# Substitutions in a minibinder against a DUF3293 domain-containing protein

The target was a DUF3293 domain-containing protein from Shewanellaceae.

Target sequence: MNDSIETLWRFYKETEFLFTQILSSQLSFAIITAYNPCGEVLTACQNGLLDRKLQHEIHRLGLPYRAMIGTSHDRKHMEKSWAVVIDKAQAVKLGCQFNQNAIYYVEADCLHLIPCLVAKFDAHLGAFSPRVKLLLEFPDIG

Starting binder sequence: PNWPGGGLTREDIIRSARQALAEMASRFTEAERAEIERAIDALKDVESKAEFNRRRREILEAIFSR

Folding the sequences together gives this model.
């Protein structure tokens, strides 16, 4: 019945995270993208503009942050994202502001998938650190 | 996150909200459920994407207390 949302939610649970430098696993932080709002696939140029808007908003709020990429296991679906030291409620508001279906939140290396614009419950996804791949440089997203 | 790369339709969003309300129905009076259901139905007529997403968020806040 809700196959599209259920399928999407299952894929979100399979996410891996690409970093060139990561925040300490002892910190609490959100992972938020501005890419493809409401699930609409946008051009690289459009997504770049939204990414800069999100970065500017994070910076304006005075929050520590780091660039990263959220990706499917096979790296066929990659989204430029920000790891942001921010409380969960504020993170959800920011995700909604940028029209995201969901965000991730990490607390003491426990990874959560948190809905913003989809009608789902918070999901605990286990440990965050095994899903991290540390790279010398980011791959091209396209 | 928005992969794999397909957008949800307006109908997908409305259907999902109705299902969530049905799952949470025991937390609401009949009048409260009717009010939320009317808000969900009104999404059909919203043309502005910004207004659609604002109302979508409000509906989810009402259902899940977000």
């Amino acid at each position: 019945m809700n196959d599209s949302i259920e399928t999407l939610w299952r894929f979100y649970k399979e996410t891996e995270f690409l970093f060139t430098q990561i925040l300490s696993s002892q910190l609490s932080f959100a992972i938020i993208t501005a890419y493809n709002p409401c699930g609409e696939v946008l051009t690289a140029c459009q997504n770049g503009l939204l990414d800069r808007k999100l970065q500017h908003e994070i910076h304006r709020l005075g929050l520590p942050y780091r660039a990263m990429i959220g990706t499917s296991h096979d790296r066929k679906h990659m989204e430029k994202s920000w790891a942001v030291v921010i409380d969960k409620a504020q993170a959800v508001k920011l995700g909604c502001q940028f029209n995201q279906n969901a965000i991730y939140y990490v607390e003491a290396d426990c990874l959560h998938l948190i809905p913003c614009l989809v009608a789902k419950f918070d999901a605990h996804l286990g440990a965050f650190s095994p899903r991290v791949k540390l790279l010398l440089e980011f791959p091209d997203i396209g | 996150p928005n992969w794999p790369g397909g957008g949800l339709t307006r109908e997908d969003i409305i259907r999902s909200a109705r299902q969530a309300l049905a799952e949470m129905a025991s937390r609401f009076t009949e009048a409260e459920r009717a009010e939320i259901e009317r808000a969900i139905d009104a999404l059909k007529d919203v043309e502005s994407k910004a207004e659609f997403n604002r109302r979508r968020r409000e509906i989810l806040e009402a259902i899940f207390s977000r």

All structures and outcomes described here were predicted by computation, and none was measured experimentally.

## Trial 1: W3F

With W3F, predicted binding was comparable to that of the parent sequence (the best design so far, here the starting binder). In the binder's N-terminal loop, Trp3 had rested against target Phe11, Tyr12, Thr15, Thr71 and His77. The smaller Phe3 kept only Tyr12. A new hydrogen bond from binder Ser16 to the backbone of target Ala119 may have compensated. The substitution was not kept.

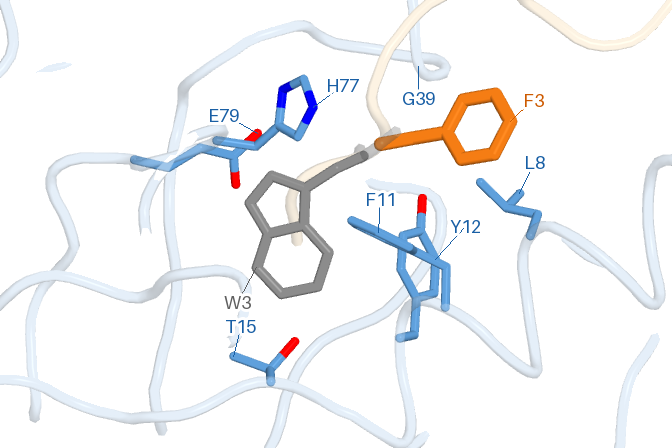
W3F, with the old side chain in gray, the new in orange, and target residues including Phe11, Tyr12 and His77 in blue. Here and below, any dashes link polar atoms that lie close in one sampled model; the text goes by what most predictions agree on, which may be fewer bonds.

## Trial 2: N53Q

Following N53Q, computed affinity stayed about level with the parent sequence, which was retained. Asn53, in the binder's third helix, had hydrogen-bonded to target Asn99. The longer Gln53 lay against target Cys38 instead, and binder Arg56 lost its hydrogen bond to target Asn101, apparently at little net cost.

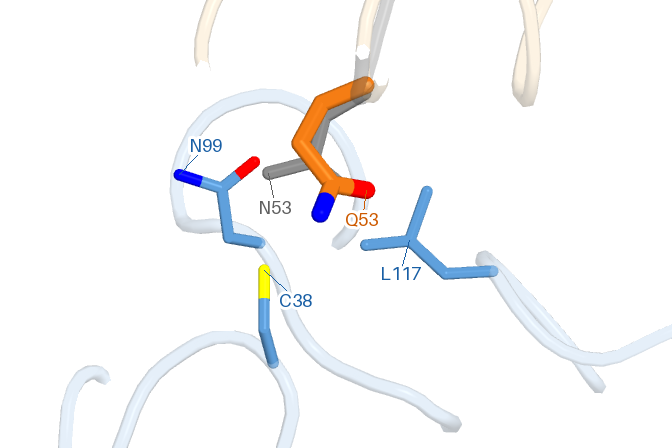
N53Q beside target Cys38, Asn99 and Leu117.

## Trial 3: P1V/L8W

Modelled binding after P1V/L8W appeared unchanged. Val1 preserved the proline's packing with target Tyr12, Ala102 and Tyr104, while its backbone exchanged a hydrogen bond to Tyr12 for bonds to Gln100, Asn101 and Ala102. Further along the loop, the bulky Trp8 left target Ser4 and reached Asn101 and Val118. These new contacts brought no clear net benefit, and neither substitution was kept.

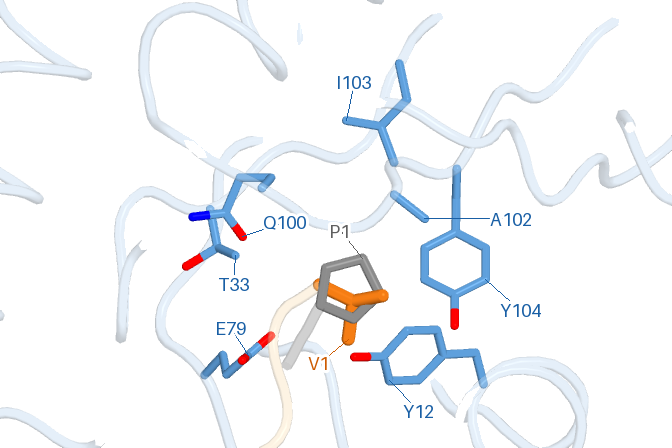
P1V among target residues including Tyr12, Gln100, Ala102 and Tyr104.

## Trial 4: A20R

After A20R, the binder showed a predicted loss in affinity relative to the parent sequence. Ala20, in the binder's first helix, had only grazed target Ala119. The variant could not be placed reliably on the target, so crowding by the long, charged arginine was only a possible explanation. It was discarded.

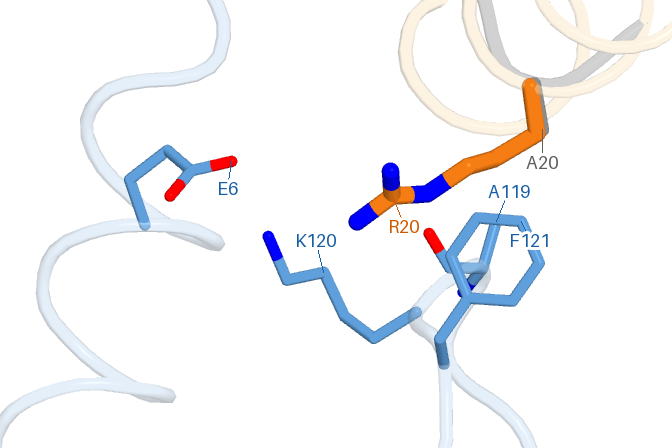
A20R laid onto the earlier design's pose, near target Ala119, Lys120 and Phe121.

## Trial 5: W3F/L60F

The binder bearing W3F/L60F was predicted to outperform the parent sequence. Phe3 gave up the tryptophan's broad contacts for packing and a backbone hydrogen bond with target His77. In the third helix, Phe60 kept the leucine's hydrophobic partners, target Leu117 and Val118, but left Ala119. Binder Ser16, Gln19 and Ala20 now engaged that alanine, while binder Phe64 released it.

Because W3F alone had been neutral, the gain plausibly came from L60F or from the combination, although L60F was not tested singly. Both substitutions entered the parent sequence.

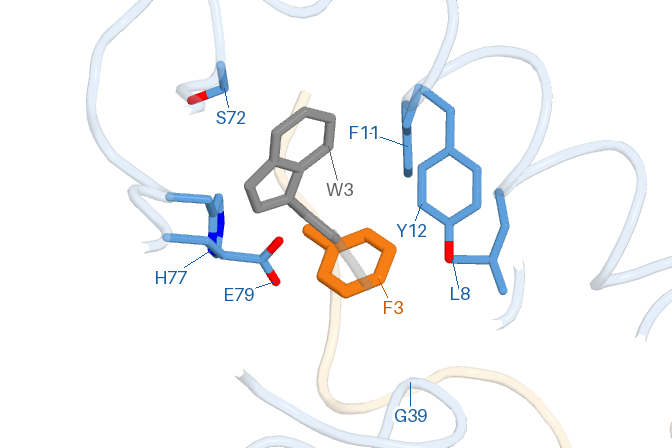
W3F near target residues including Phe11, Tyr12, His77 and Glu79.

## Trial 6: P1I/I13E

Carrying P1I/I13E, the design was expected to bind more weakly than the new parent sequence, in which Pro1 had no persistent target contact. Ile1 settled against target Tyr12, Ala102 and Tyr104 and formed backbone hydrogen bonds, but binder Arg56 and Arg66 lost contacts. Neither Ile13 nor Glu13 consistently met the target. A charge replacing a hydrophobic residue might have unsettled the binder's first helix, but the two effects could not be separated. The pair was dropped.

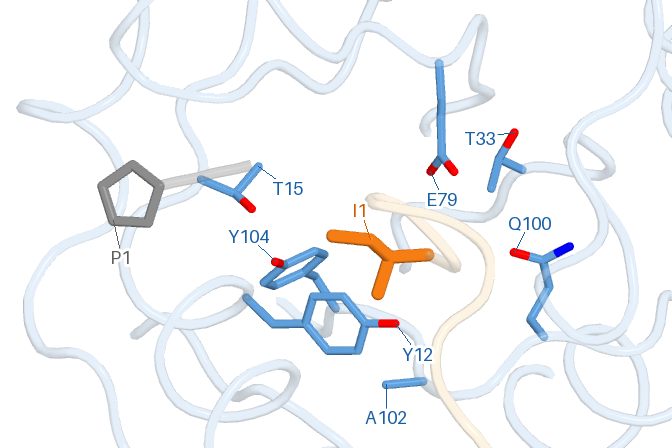
P1I, with the old binder laid onto the new pose, near target Tyr12, Ala102 and Tyr104.

## Trial 7: P4G

When P4G was made, predicted binding was far better than that of the parent sequence. Pro4 had leaned on target Phe11, whereas Gly4 merely brushed Phe11 and His77. Its neighbors also changed partners: binder Pro1 gained target Thr33 and Gln100, binder Asn2 gained target Val41, and binder Phe3 lost its packing with target His77.

Proline restricts the backbone, whereas glycine permits conformations closed to other residues. That freedom may have let the loop seat itself better. P4G was carried forward with W3F/L60F.

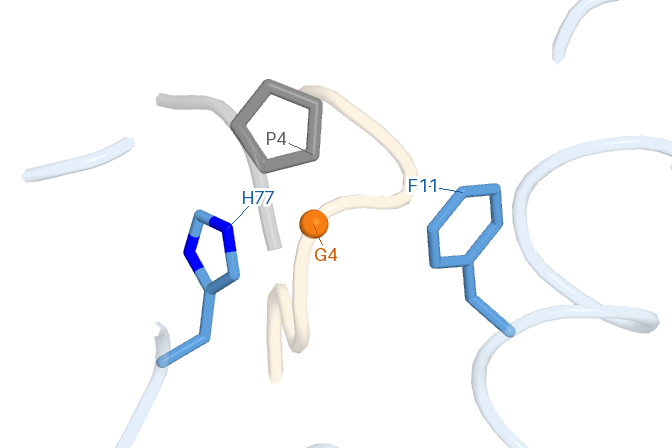
P4G, with the old binder laid onto the new pose, beside target Phe11 and His77.

## Trial 8: P1Y

Following P1Y, modelled affinity remained near that of the parent sequence. Like Pro1, Tyr1 packed with target Tyr12 and Thr33. It also reached target Glu79 and Tyr104 and hydrogen-bonded to Ser81 and the backbones of Tyr35 and Asn36. The site seemed to accept a large polar ring without rewarding it, and Pro1 stayed.

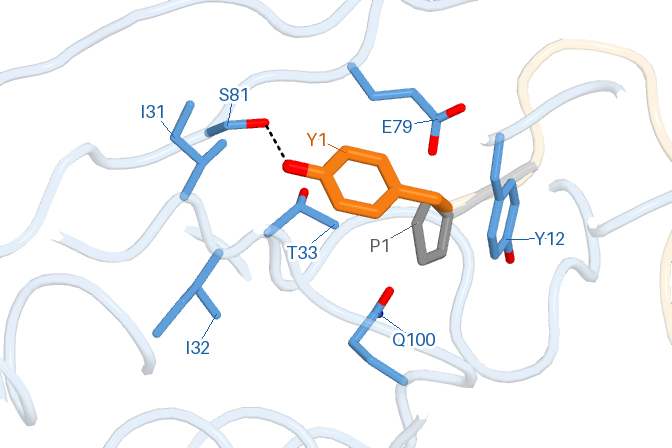
P1Y among target residues including Tyr12, Thr33, Glu79 and Ser81.

## Trial 9: P1H/G6S

Computed binding after P1H/G6S fell far below that of the parent sequence. His1 exchanged packing with target Thr33 and Gln100 for Tyr104, while Ser6, like Gly6, scarcely met the target. Hydrogen bonds from binder Leu8 to target Cys38 and from binder Asp12 to target Ser4 disappeared. Either substitution could have shifted the loop, and neither was kept.

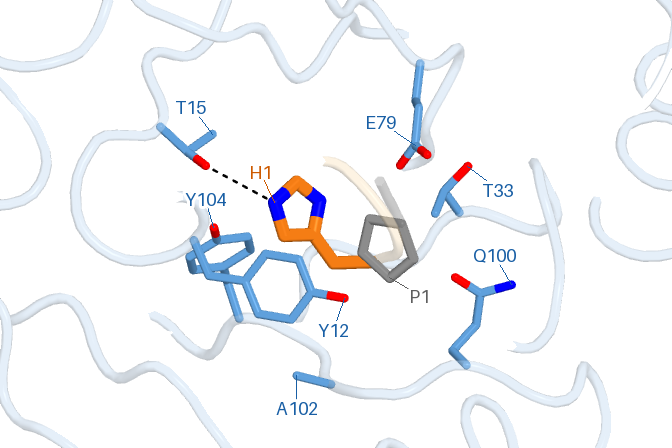
P1H near target residues including Tyr12, Gln100, Ala102 and Tyr104.

## Trial 10: N2H

After N2H, the binder showed approximate parity with the parent sequence in predicted affinity. His2 retained packing with target Asn36, Gly39 and Val41 and the backbone hydrogen bond to Glu79. Only the asparagine's hydrogen bond to the target Gly39 backbone was lost, suggesting that it was dispensable. Asn2 stayed.

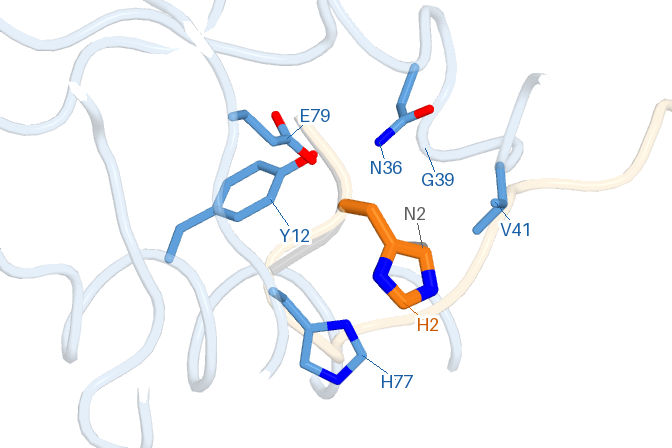
N2H beside target residues including Asn36, Gly39, Val41 and Glu79.

## Trial 11: P1A

The binder bearing P1A was predicted to underperform the parent sequence by a wide margin. Ala1 added backbone hydrogen bonds and touched target Tyr104, but lost the proline's packing with Tyr12, Thr33 and Gln100. The backbone bond between binder Leu8 and target Cys38 also vanished. A methyl group was probably too small for a site that accommodated proline or tyrosine, and the substitution was rejected.

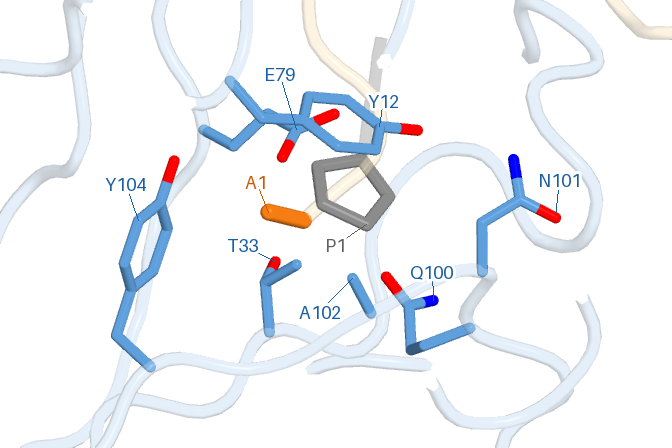
P1A among target residues including Tyr12, Thr33, Gln100 and Tyr104.

## Trial 12: G6Q

Carrying G6Q, the design was expected to be a far weaker binder than the parent sequence. Both Gly6 and Gln6 only skimmed the target, yet binder Pro1 lost its packing with target Thr33 and Gln100, and binder Asn2 its hydrogen bond to target Gly39. The loop may have needed a backbone conformation suited to glycine, which would also fit the P1H/G6S result. Gly6 was retained.

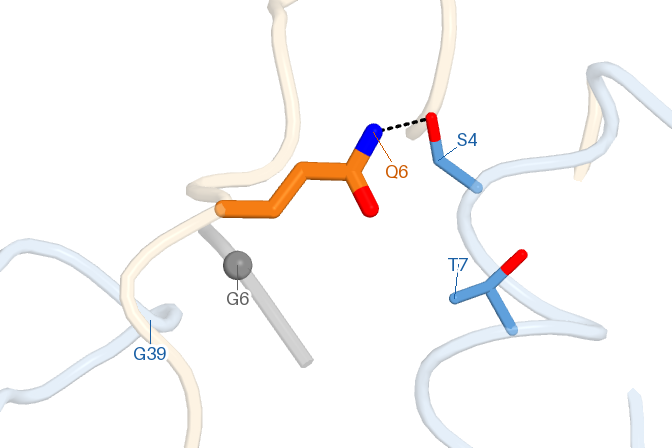
G6Q near target Ser4, Thr7 and Gly39.

## Trial 13: F3W/D12Q

When F3W/D12Q was made, predicted binding was far poorer than that of the parent sequence. Trp3 kept the phenylalanine's contacts with target Tyr12, Thr15, Gly70, Thr71 and Glu79 and added His77. In the first helix, Gln12 hydrogen-bonded to target Ser4 as Asp12 had. These local contacts did not explain the loss, although binder Pro1 again left target Thr33 and Gln100. Neither substitution could be blamed alone, and both were dropped.

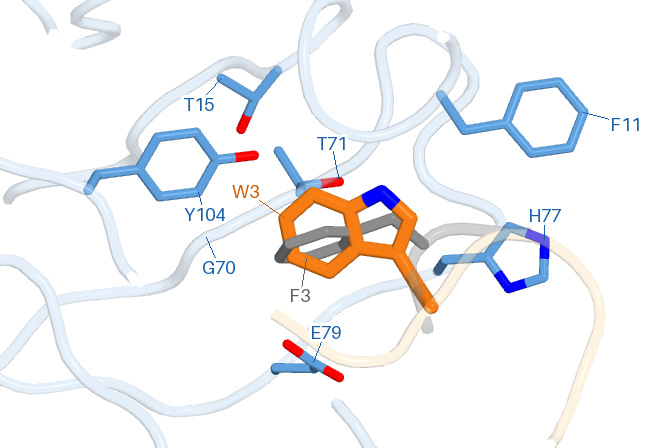
F3W among target residues including Thr15, Gly70, Thr71 and His77.

## Trial 14: A20R

Following A20R, now made in the W3F/P4G/L60F parent sequence, computed affinity decreased sharply. Binder Ala20 had sat directly against target Ala119, and the arginine variant again yielded no dependable bound structure. Losses in both backgrounds suggested that this helix face had little room for a long, charged side chain. Ala20 stayed.

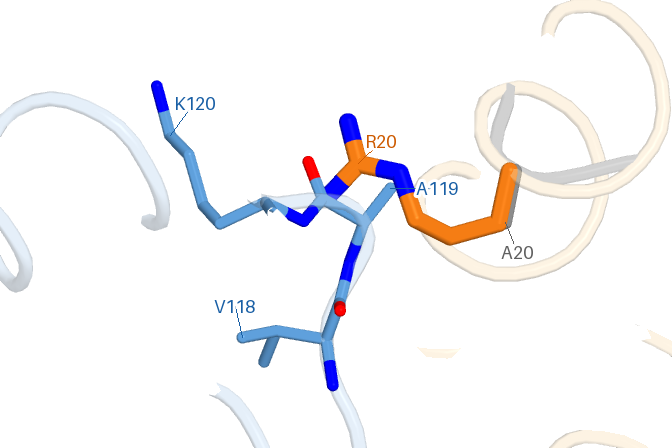
A20R laid onto the earlier design's pose, near target Val118, Ala119 and Lys120.

## Trial 15: G5L/N53S

Modelled binding after G5L/N53S was greatly reduced relative to the parent sequence. Leu5 made hydrophobic contact with target Leu8 and Phe11, which Gly5 had only grazed, and reached His77. However, the shorter Ser53 largely withdrew from target Asn99, and binder Pro1 left target Thr33 and Gln100. A less adaptable loop, the weakened helix contact, or both could have been responsible. The pair was discarded.

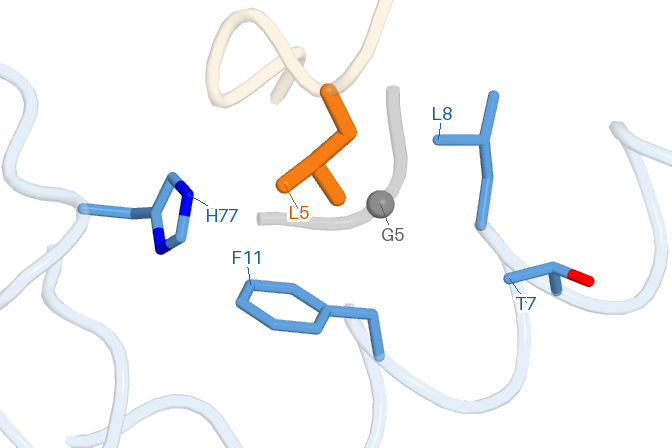
G5L beside target Thr7, Leu8, Phe11 and His77.

## Trial 16: F60W

After F60W, the binder showed a large predicted loss in affinity relative to the parent sequence. Trp60 kept target Val118 but traded Leu117 for Pro115 and Ala119, while binder Gln19 and Ala20 lost their hold on that alanine. The larger indole ring may have displaced the binder's first helix from this patch. Phe60 was retained.

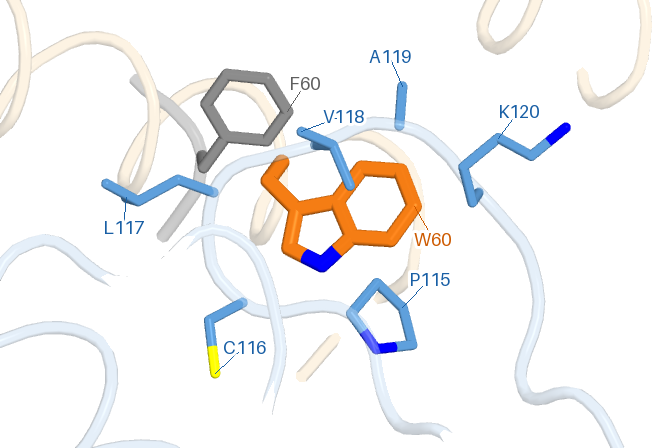
F60W beside target residues including Pro115, Leu117, Val118 and Ala119.

## The final design and the target's preferences

The best design carried W3F/P4G/L60F. It had a confidently modelled interface and was predicted to bind far better than the starting binder.

Final binder sequence: PNFGGGGLTREDIIRSARQALAEMASRFTEAERAEIERAIDALKDVESKAEFNRRRREIFEAIFSR

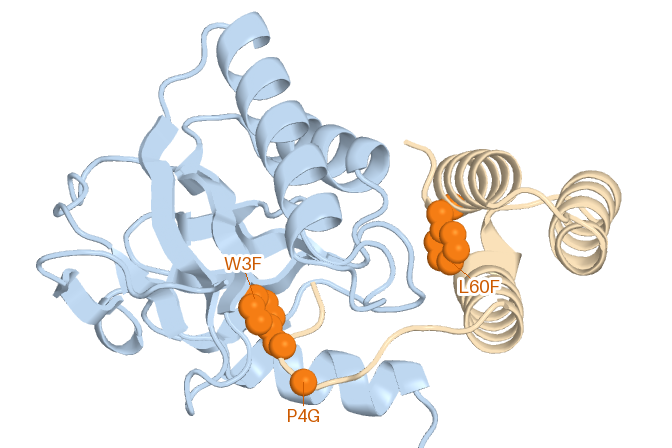
The final complex, with the target in pale blue, the binder in pale orange, and side chains that differ from the start as orange spheres.

In the binder's N-terminal loop, the predictions favored a first residue substantial enough to reach target Tyr12 and Thr33, such as proline or tyrosine, followed by asparagine or histidine. Phe3 supplied an aromatic ring against target Tyr12, Thr15 and Thr71. Glycine was favored at binder positions 4 and 6, and less certainly at 5, despite making little contact. The backbones of binder Gly7 and Leu8 bonded to those of target Gly39 and Cys38.

On the helices, the predictions favored Phe60 against hydrophobic target Leu117 and Val118, with small Ala20 against target Ala119. Polar contacts completed the interface: binder Asp12, Lys49 and Arg56 paired with target Ser4, Glu40 and Asn101, respectively.

The predictions argued against alanine at binder position 1, proline at 4, glutamine at 6, arginine at 20 and tryptophan at 60. Extra contacts at a substituted residue were a poor guide to predicted affinity, which seemed to depend more on how the whole loop and the helices sat against the target.